# Reshaping a minibinder against a bacterial transcriptional regulator

The target is a bacterial transcriptional regulator, or possibly one domain of it. Its site is a largely hydrophobic helical face, bordered by the N-terminus and several loops.

Target sequence: MISQTTEYALRAVVYLAQHSADSWTTQQIADATHVPAGYLSKVLQGLSRFGIVSSQRGRHGGFQLAKPPSEFSVLEIVNAVEPIRRITKCPMDIPSHAGTLCSLHETLDEAISMIEERFAATTLEDMTHRKDVASGECVFPLIDVSIMKKTKVKKGPKRRGRRKKSEL

Starting 78-residue minibinder: GGPSRDDIKFLVAAAFYPGEDFDRFFRNNPDAADRARSGYLARFFRVLADDPDALAYMRRRYPGFGRVFERWRARRRS

Modelled complex:
């Protein structure tokens, strides 16, 4: 499960990508994405500091993406909000693990690397074809299933009914 | 096929290690213990089963993990 802050940031930027012809206030984005406006205000300020969004008429006016959706990866959004940290040394204070990356953290780092690769390969434009992402109706996986087809995801009839409340 | 739903959730949770949200996966998905036979979650558990010092660290730091791991281990013995 991704963090709440990362989830809210992704909803907001996907909404802006889907409606890129206009600027949108914090409240308009909050209403469309079902994110509390106070929380979203902090998220948008952070995204602005990283050059992900820009204000059209000052900081409190309207927001839009700073670049076309095809020029942003999901990884850039995630790293702007809550940076993914790679594990290069064992963080545990265990004498038997001193100075090396232990098998536990090596396994975790491999998992992190796989997620980084998927997020780096996914653009915001790729996400604009998923109308349920911005509304929070389908947050899982944030990785497009069609992008994951090298992993042999099933191709049955669509199973993406309007399930509310992703249980990540 | 591809990775299981539990493995995908675990991989996403691993991206936020060592933060508190890592343990939230285990608190919210206790039944993953019953399904983890192969894939990344099962591999993670097997690595810990073979490393008592790492297991002790993880159980102390992540109580949700500890409960799910013990459920997973118990099923492998039966």
């Amino acid at each position: 499960m991704i963090s709440q802050t990362t989830e809210y940031a992704l909803r907001a930027v996907v909404y802006l990508a889907q409606h890129s012809a206009d600027s949108w206030t914090t409240q308009q984005i909050a209403d469309a994405t079902h994110v509390p406006a106070g929380y979203l205000s902090k998220v948008l300020q952070g995204l602005s500091r990283f050059g992900i969004v820009s204000s059209q008429r000052g900081r409190h006016g309207g927001f839009q993406l700073a670049k076309p959706p095809s020029e942003f990866s999901v990884l850039e959004i995630v790293n702007a909000v809550e940076p993914i940290r790679r594990i290069t040394k064992c963080p545990m204070d265990i004498p038997s693990h001193a100075g090396t990356l232990c098998s536990l953290h090596e396994t975790l780092d491999e998992a992190i690397s796989m997620i980084e690769e998927r997020f780096a390969a996914t653009t915001l434009e790729d996400m604009t074809h998923r109308k349920d992402v911005a509304s929070g109706e389908c947050v899982f996986p944030l990785i497009d299933v069609s992008i994951m087809k090298k992993t042999k995801v099933k191709k049955g009839p669509k199973r993406r009914g309007r399930r509310k409340k992703s249980e990540l | 096929g591809g990775p299981s739903r539990d493995d995908i959730k675990f991989l996403v949770a691993a991206a936020f290690y060592p933060g508190e949200d890592f343990d939230r996966f285990f608190r919210n998905n206790p039944d993953a213990a019953d399904r983890a036979r192969s894939g990344y979650l099962a591999r993670f558990f097997r690595v810990l089963a073979d490393d008592p010092d790492a297991l002790a660290y993880m159980r102390r730091r992540y109580p949700g993990f500890g409960r799910v791991f013990e459920r997973w281990r118990a099923r492998r013995r039966s």

All structures and binding effects described here are computed, and none is measured. Each design modifies the baseline, the best sequence so far. Replaced residues belong to the binder, and the residues they touch belong to the target.

## Asp21Pro and Tyr40Gln

Asp21 rests against target Ser3, near the like charge of Glu82, while Tyr40 lies on Met114. Predicted affinity falls. No reliable binding mode emerges, so contacts cannot explain the loss or assign it to either replacement.

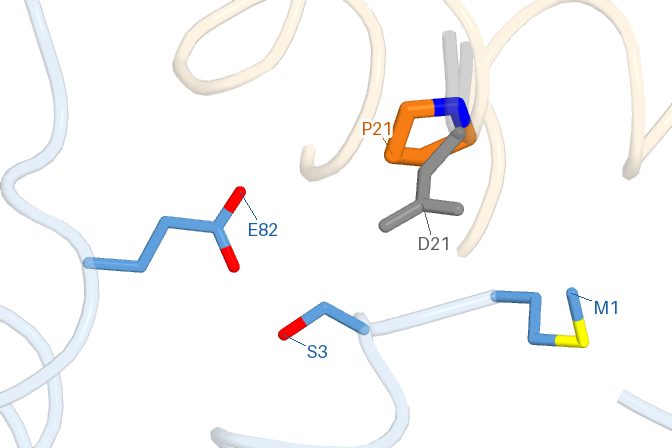
Asp21Pro overlaid on the baseline pose near target Met1, Ser3 and Glu82, with the old side chain gray, the new orange and target residues blue. Each close-up shows one of several predicted models, with close polar atoms joined by dashes; the text counts only contacts that most of the models share.

## Leu11Lys and Asn28Ser

Leu11, on helix 1, contacts target Ala111 and Ile115; Asn28 has no steady partner. The design comes out far behind in the prediction, with no convincing placement. Putting a charge against a hydrophobic patch is the likelier cause.

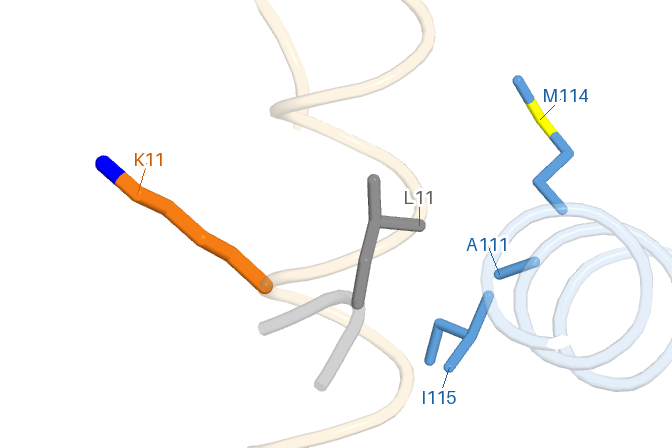
Leu11Lys beside target Ala111, Met114 and Ile115.

## Tyr40Gln and Phe44Leu

On helix 4, Tyr40 meets target Met114, and Phe44 meets Leu104 and Leu108. Predicted affinity rises, and both replacements enter the baseline. Gln40 keeps Met114 and Leu44 adds Thr107, although binder Ala15 loses Ile115. Leucine may fit the target helix better than a rigid ring, but its effect is not isolated.

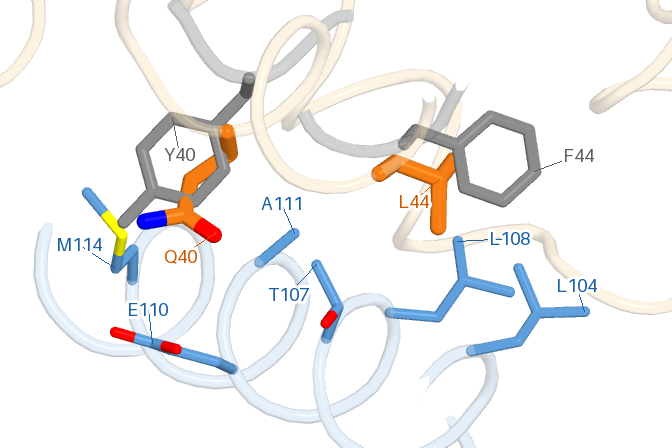
Phe44Leu and Tyr40Gln along target Leu104, Thr107, Leu108 and Met114.

## Ile8Leu, Asp21Pro and Leu48Met

Ile8 makes no lasting contact, Asp21 sits by target Ser3 and Glu82, and Leu48 touches Leu104. The result is a predicted gain, and all three are carried forward. Leu8 reaches Arg118 and Pro141, Met48 keeps Leu104, and Pro21 grazes Met1. Added packing and reduced charge repulsion could both help. Pro21 and Gln40, which lost as a pair, now coexist, so their context seems to matter.

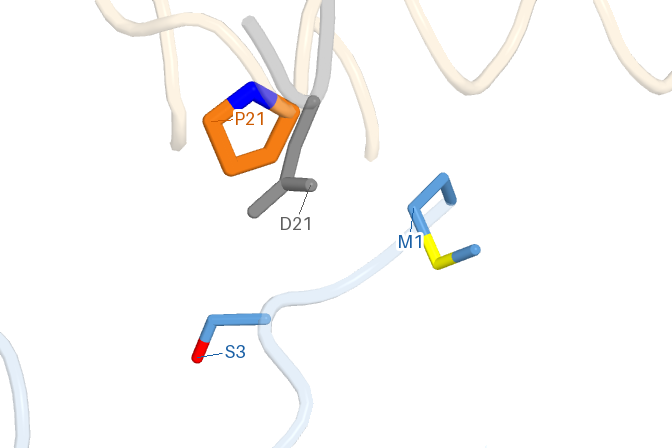
Asp21Pro near target Met1 and Ser3.

## Phe16Leu, Pro18Asp and Arg24Leu

Phe16 spans target Ile2, Ser3, Thr6 and Glu82; Pro18 brushes Arg85, and Arg24 skims Met1 and Ile2. This design comes out behind in the prediction. Leu16 retains only Ile2, Asp18 still just brushes Arg85, and Leu24 has no stable partner. The smaller side chain at 16 probably leaves part of its site unfilled.

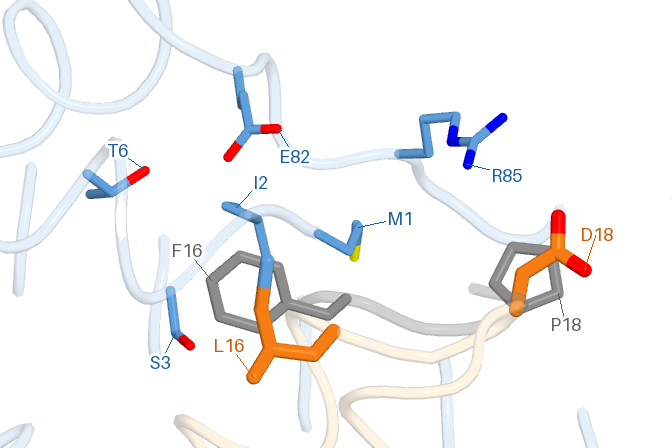
Phe16Leu and Pro18Asp with target Ile2, Ser3, Thr6, Glu82 and Arg85.

## Leu8Gln, Leu11Ala and Leu44Val

Leu8 contacts target Arg118 and Pro141; Leu11 covers Ala111, Met114 and Ile115; Leu44 covers Leu104, Thr107 and Leu108. Predicted affinity falls sharply. Gln8 makes only glancing contacts and Ala11 loses Met114, while Val44 keeps its partners. Elsewhere, binder Phe10 and Asn28 gain contacts and Ala54 loses Leu104. Thinner hydrophobic packing is the likely cost.

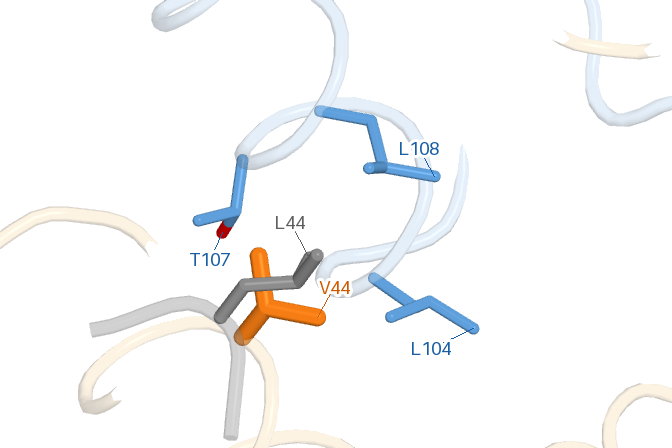
Leu44Val against target Leu104, Thr107 and Leu108.

## Leu11Ala and Ala14Asp

Leu11 sits on target Ala111, Met114 and Ile115, and Ala14 lightly touches Ala111 and Ile112. The predicted loss is large, and the pose becomes uncertain. Removing bulk while bringing a carboxylate toward nonpolar surface plausibly undermines helix 1's fit.

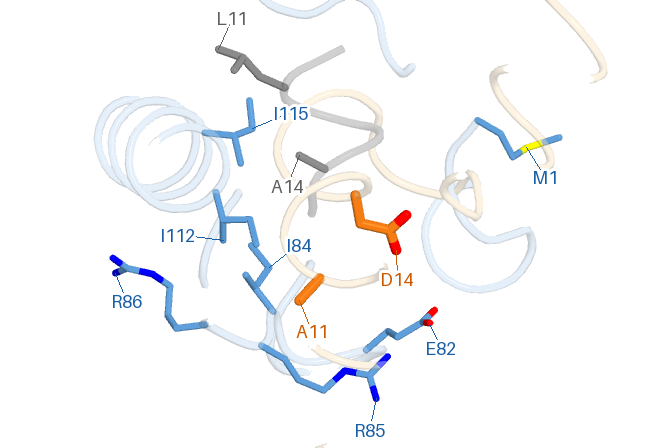
Leu11Ala and Ala14Asp overlaid on the baseline pose near target Ile84, Ile112 and Ile115.

## Leu11Tyr and Leu44Tyr

Both leucines face the same target helix, Leu11 around Ile115 and Leu44 around Leu108. The design lands far behind in the prediction. The tyrosines keep the same partners, so their contacts alone do not explain this. Binder Phe16 loses Thr6, Arg43 loses Thr107 and Phe10 gains Leu108, suggesting that the rings shift the interface.

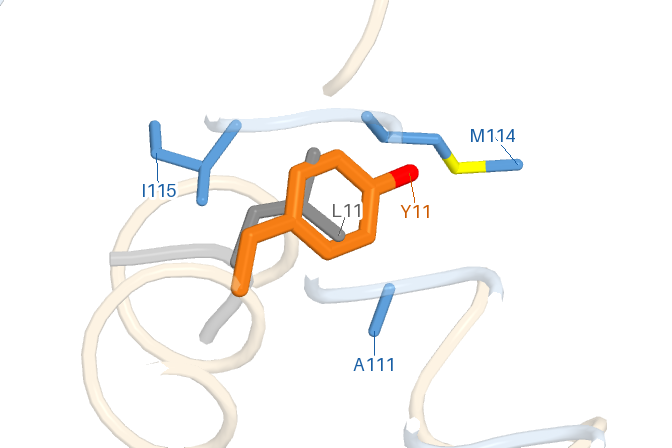
Leu11Tyr against target Ala111, Met114 and Ile115.

## Phe16Asn, Tyr17Ser and Tyr57Arg

Phe16 lies against the target's N-terminus and Tyr57 against Met92. Tyr17, in a loop, contacts Ile87 and Leu108 and hydrogen-bonds to His105. Predicted affinity falls steeply, leaving no dependable pose. Exchanging three aromatic rings for polar groups probably removes too much packing surface.

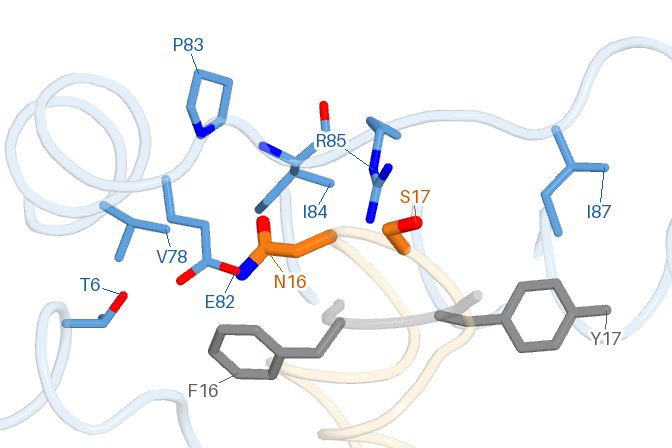
Tyr17Ser and Phe16Asn overlaid on the baseline pose near target Thr6, Glu82, Ile84 and Ile87.

## Phe22Glu and Phe25Asn

On helix 2, Phe22 leans on target Leu108 and Phe25 just reaches Met1. A large predicted loss follows, without a settled binding mode. Glutamate is a poor partner for leucine, and the rings may also support the binder's own fold.

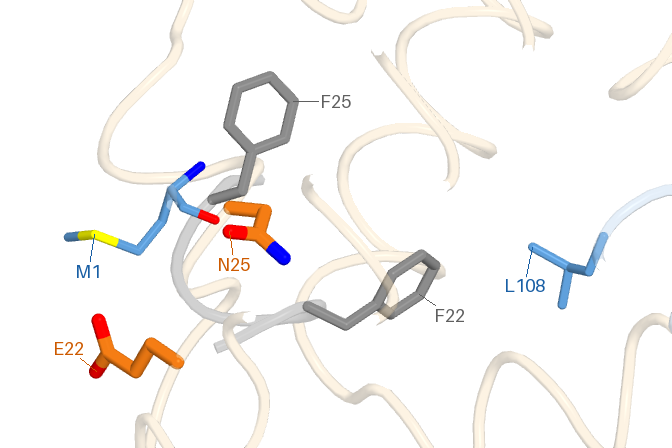
Phe22Glu and Phe25Asn overlaid on the baseline pose near target Met1 and Leu108.

## Pro21Asp, Gln40Lys and Ser78Gln

Pro21 grazes target Met1, Gln40 contacts Met114, and the terminal Ser78 has no regular partner. The prediction puts this design far behind and cannot place it reliably. Aspartate may restore repulsion with target Glu82, and lysine may suit Met114 poorly.

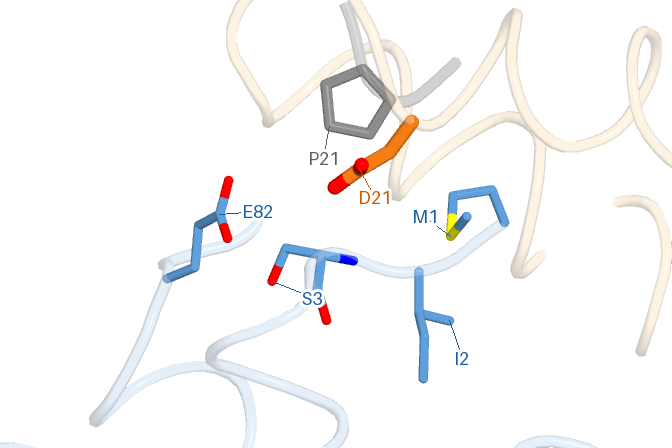
Pro21Asp overlaid on the baseline pose near target Met1, Ile2, Ser3 and Glu82.

## Val47Ala, Asp53Tyr and Ala54Leu

Val47 touches target Ser103 and Leu104, Asp53 contacts Ile94 and hydrogen-bonds to Ser96, and Ala54 nestles against Met92 and Leu104. Predicted affinity falls a long way, and no clear pose remains. Lost packing at 47, a disrupted hydrogen bond at 53 and crowding at 54 are all plausible.

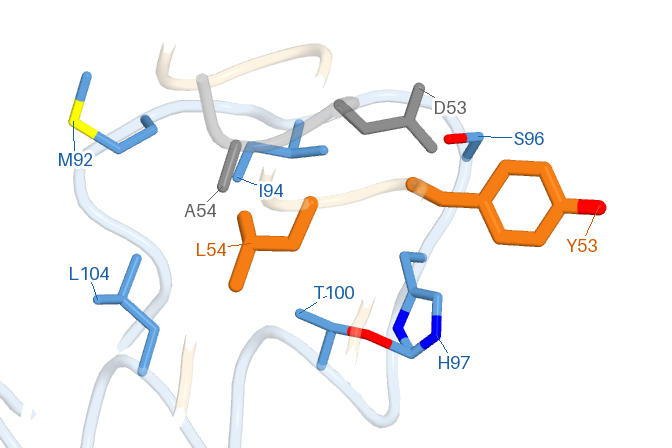
Ala54Leu and Asp53Tyr near target Met92, Ile94, Ser96 and Leu104.

## Leu8Phe, Leu11Pro and Tyr17Phe

Leu8 meets target Arg118 and Pro141, Leu11 covers the Ile115 patch, and Tyr17 hydrogen-bonds to His105. The predicted loss is severe, with the placement unresolved. Proline probably distorts helix 1, and phenylalanine lacks tyrosine's hydrogen-bonding hydroxyl, but the effects cannot be separated.

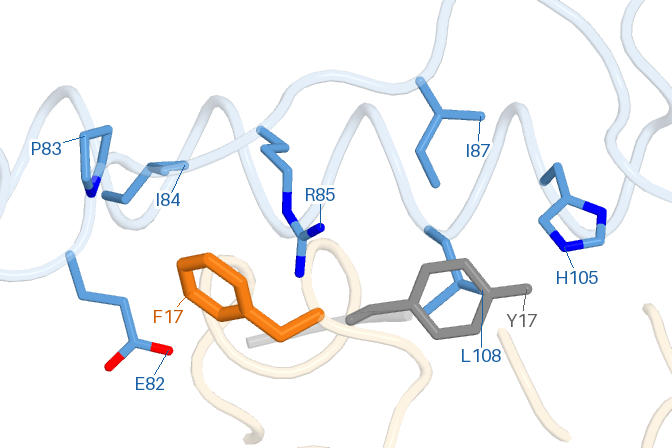
Tyr17Phe overlaid on the baseline pose near target Ile87, His105 and Leu108.

## Phe10Val and Ala15Phe

Phe10 skims target Leu108 and Ala111, while Ala15 sits against Ile84. This pair comes out far behind in the prediction and lacks a trustworthy pose. Position 15 may have no room for a ring, and branched valine may weaken the helix.

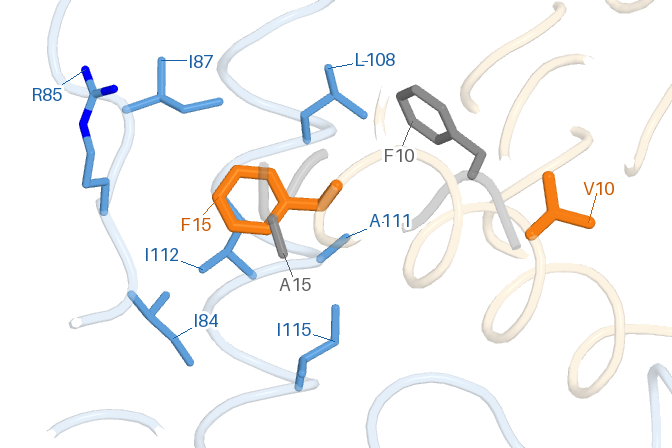
Ala15Phe and Phe10Val near target Ile84, Leu108, Ala111 and Ile115.

## Met48Leu and Asp53Gln

Met48 contacts target Leu104, and Asp53 engages Ile94 and Ser96. Predicted affinity falls heavily, with no well-defined complex. Leu48 was compatible with a defined pose in earlier baselines, so suspicion leans toward the lost carboxylate at 53, a strong hydrogen-bond acceptor.

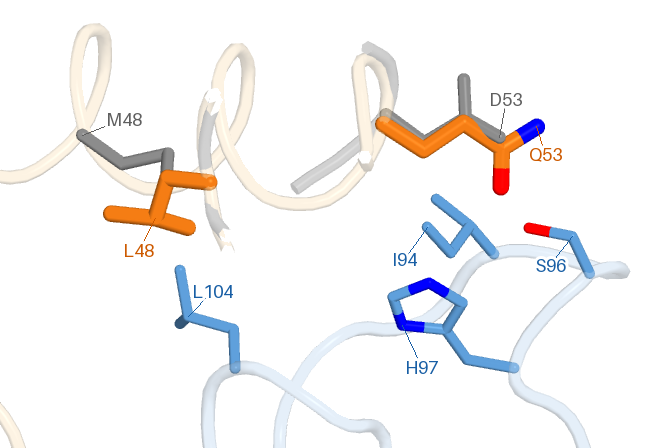
Asp53Gln and Met48Leu overlaid on the baseline pose near target Ile94, Ser96, His97 and Leu104.

## Ala14Val, Phe16Glu and Met58Arg

Ala14 brushes target Ala111 and Ile112, Phe16 lies between the N-terminus and Glu82, and Met58 touches Leu104. The outcome is a large predicted loss and an uncertain pose. Glu16 may repel target Glu82, while Arg58 would bring charge against a leucine.

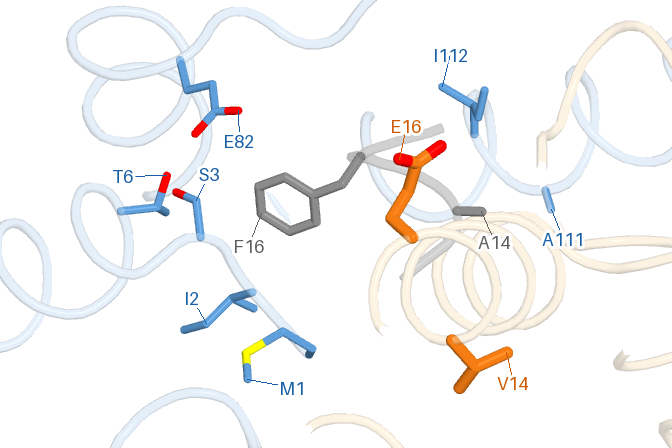
Phe16Glu and Ala14Val overlaid on the baseline pose near target Ile2, Glu82, Ala111 and Ile112.

## Asn28Glu and Asp53Glu

Asn28 lightly touches target Met1; Asp53, on helix 5, contacts Ile94 and hydrogen-bonds to Ser96. The design comes out ahead in the prediction and becomes the baseline. Both glutamates keep the same partners, so contacts do not explain the gain. A longer acid at 53 may reach Ser96 more comfortably, and glutamate generally favors helices more than either old residue.

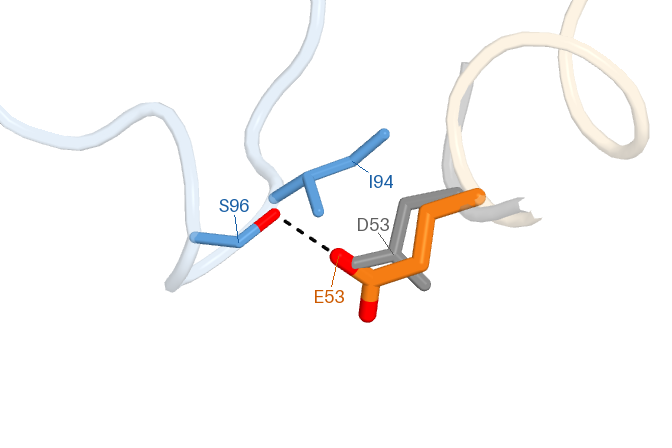
Asp53Glu beside target Ile94 and Ser96.

## Leu11Trp and Val12Trp

Leu11 covers target Ala111, Met114 and Ile115, while Val12 fits among Ile2, Ile115, Phe119 and Leu142. Predicted affinity falls greatly, and no reliable pose survives. Two adjacent indole rings are probably too bulky for this surface.

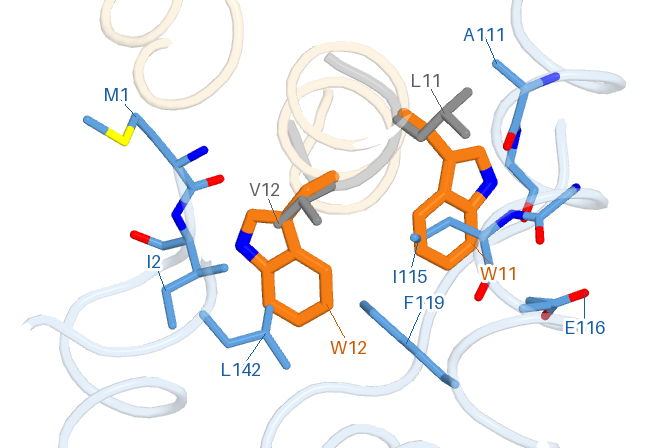
Val12Trp and Leu11Trp overlaid on the baseline pose near target Ile2, Met114, Ile115, Phe119 and Leu142.

## The resulting design

The best design carries Ile8Leu, Asp21Pro, Asn28Glu, Tyr40Gln, Phe44Leu, Leu48Met and Asp53Glu. It comes out far ahead of the start in the prediction, with a confidently modelled interface.

Final sequence: GGPSRDDLKFLVAAAFYPGEPFDRFFRENPDAADRARSGQLARLFRVMADDPEALAYMRRRYPGFGRVFERWRARRRS

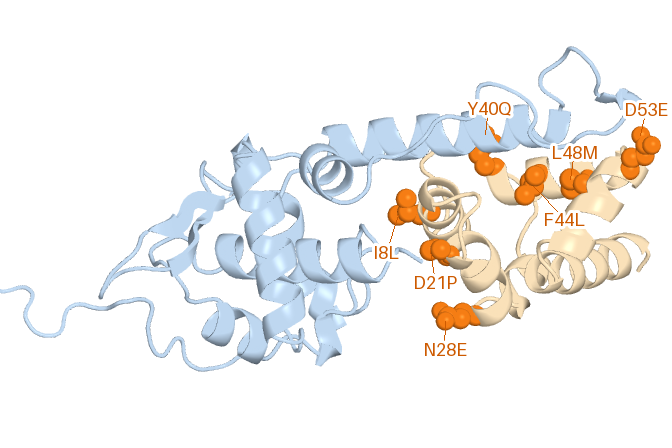
The final complex, with the target pale blue, the binder pale orange and side chains that differ from the start as orange spheres.

## What this target wants

The predictions favor medium-sized aliphatic side chains along the target helix from Leu104 to Phe119: binder Leu8, Leu11, Val12, Leu44, Val47, Met48 and Met58. They also favor keeping aromatics, with Phe16 at the target's N-terminus, Tyr17 at His105, Phe22 at Leu108 and Tyr57 at Met92, and keeping binder positions 15 and 54 small.

At the rim, the favored design has an acid at 53 for target Ser96 and uncharged residues at 21 and 40. Binder Arg43 forms a salt bridge with Glu110 and binder Asp51 hydrogen-bonds to His97, though neither is tested by replacement.

Because the replacements come in groups, each position's preference is an inference. Overall, the predictions argue against charges on the hydrophobic face, an acid near target Glu82, stripping the aromatic contacts, shrinking Leu11 or replacing it with proline, and forcing large rings into binder positions 11, 12, 15 or 44.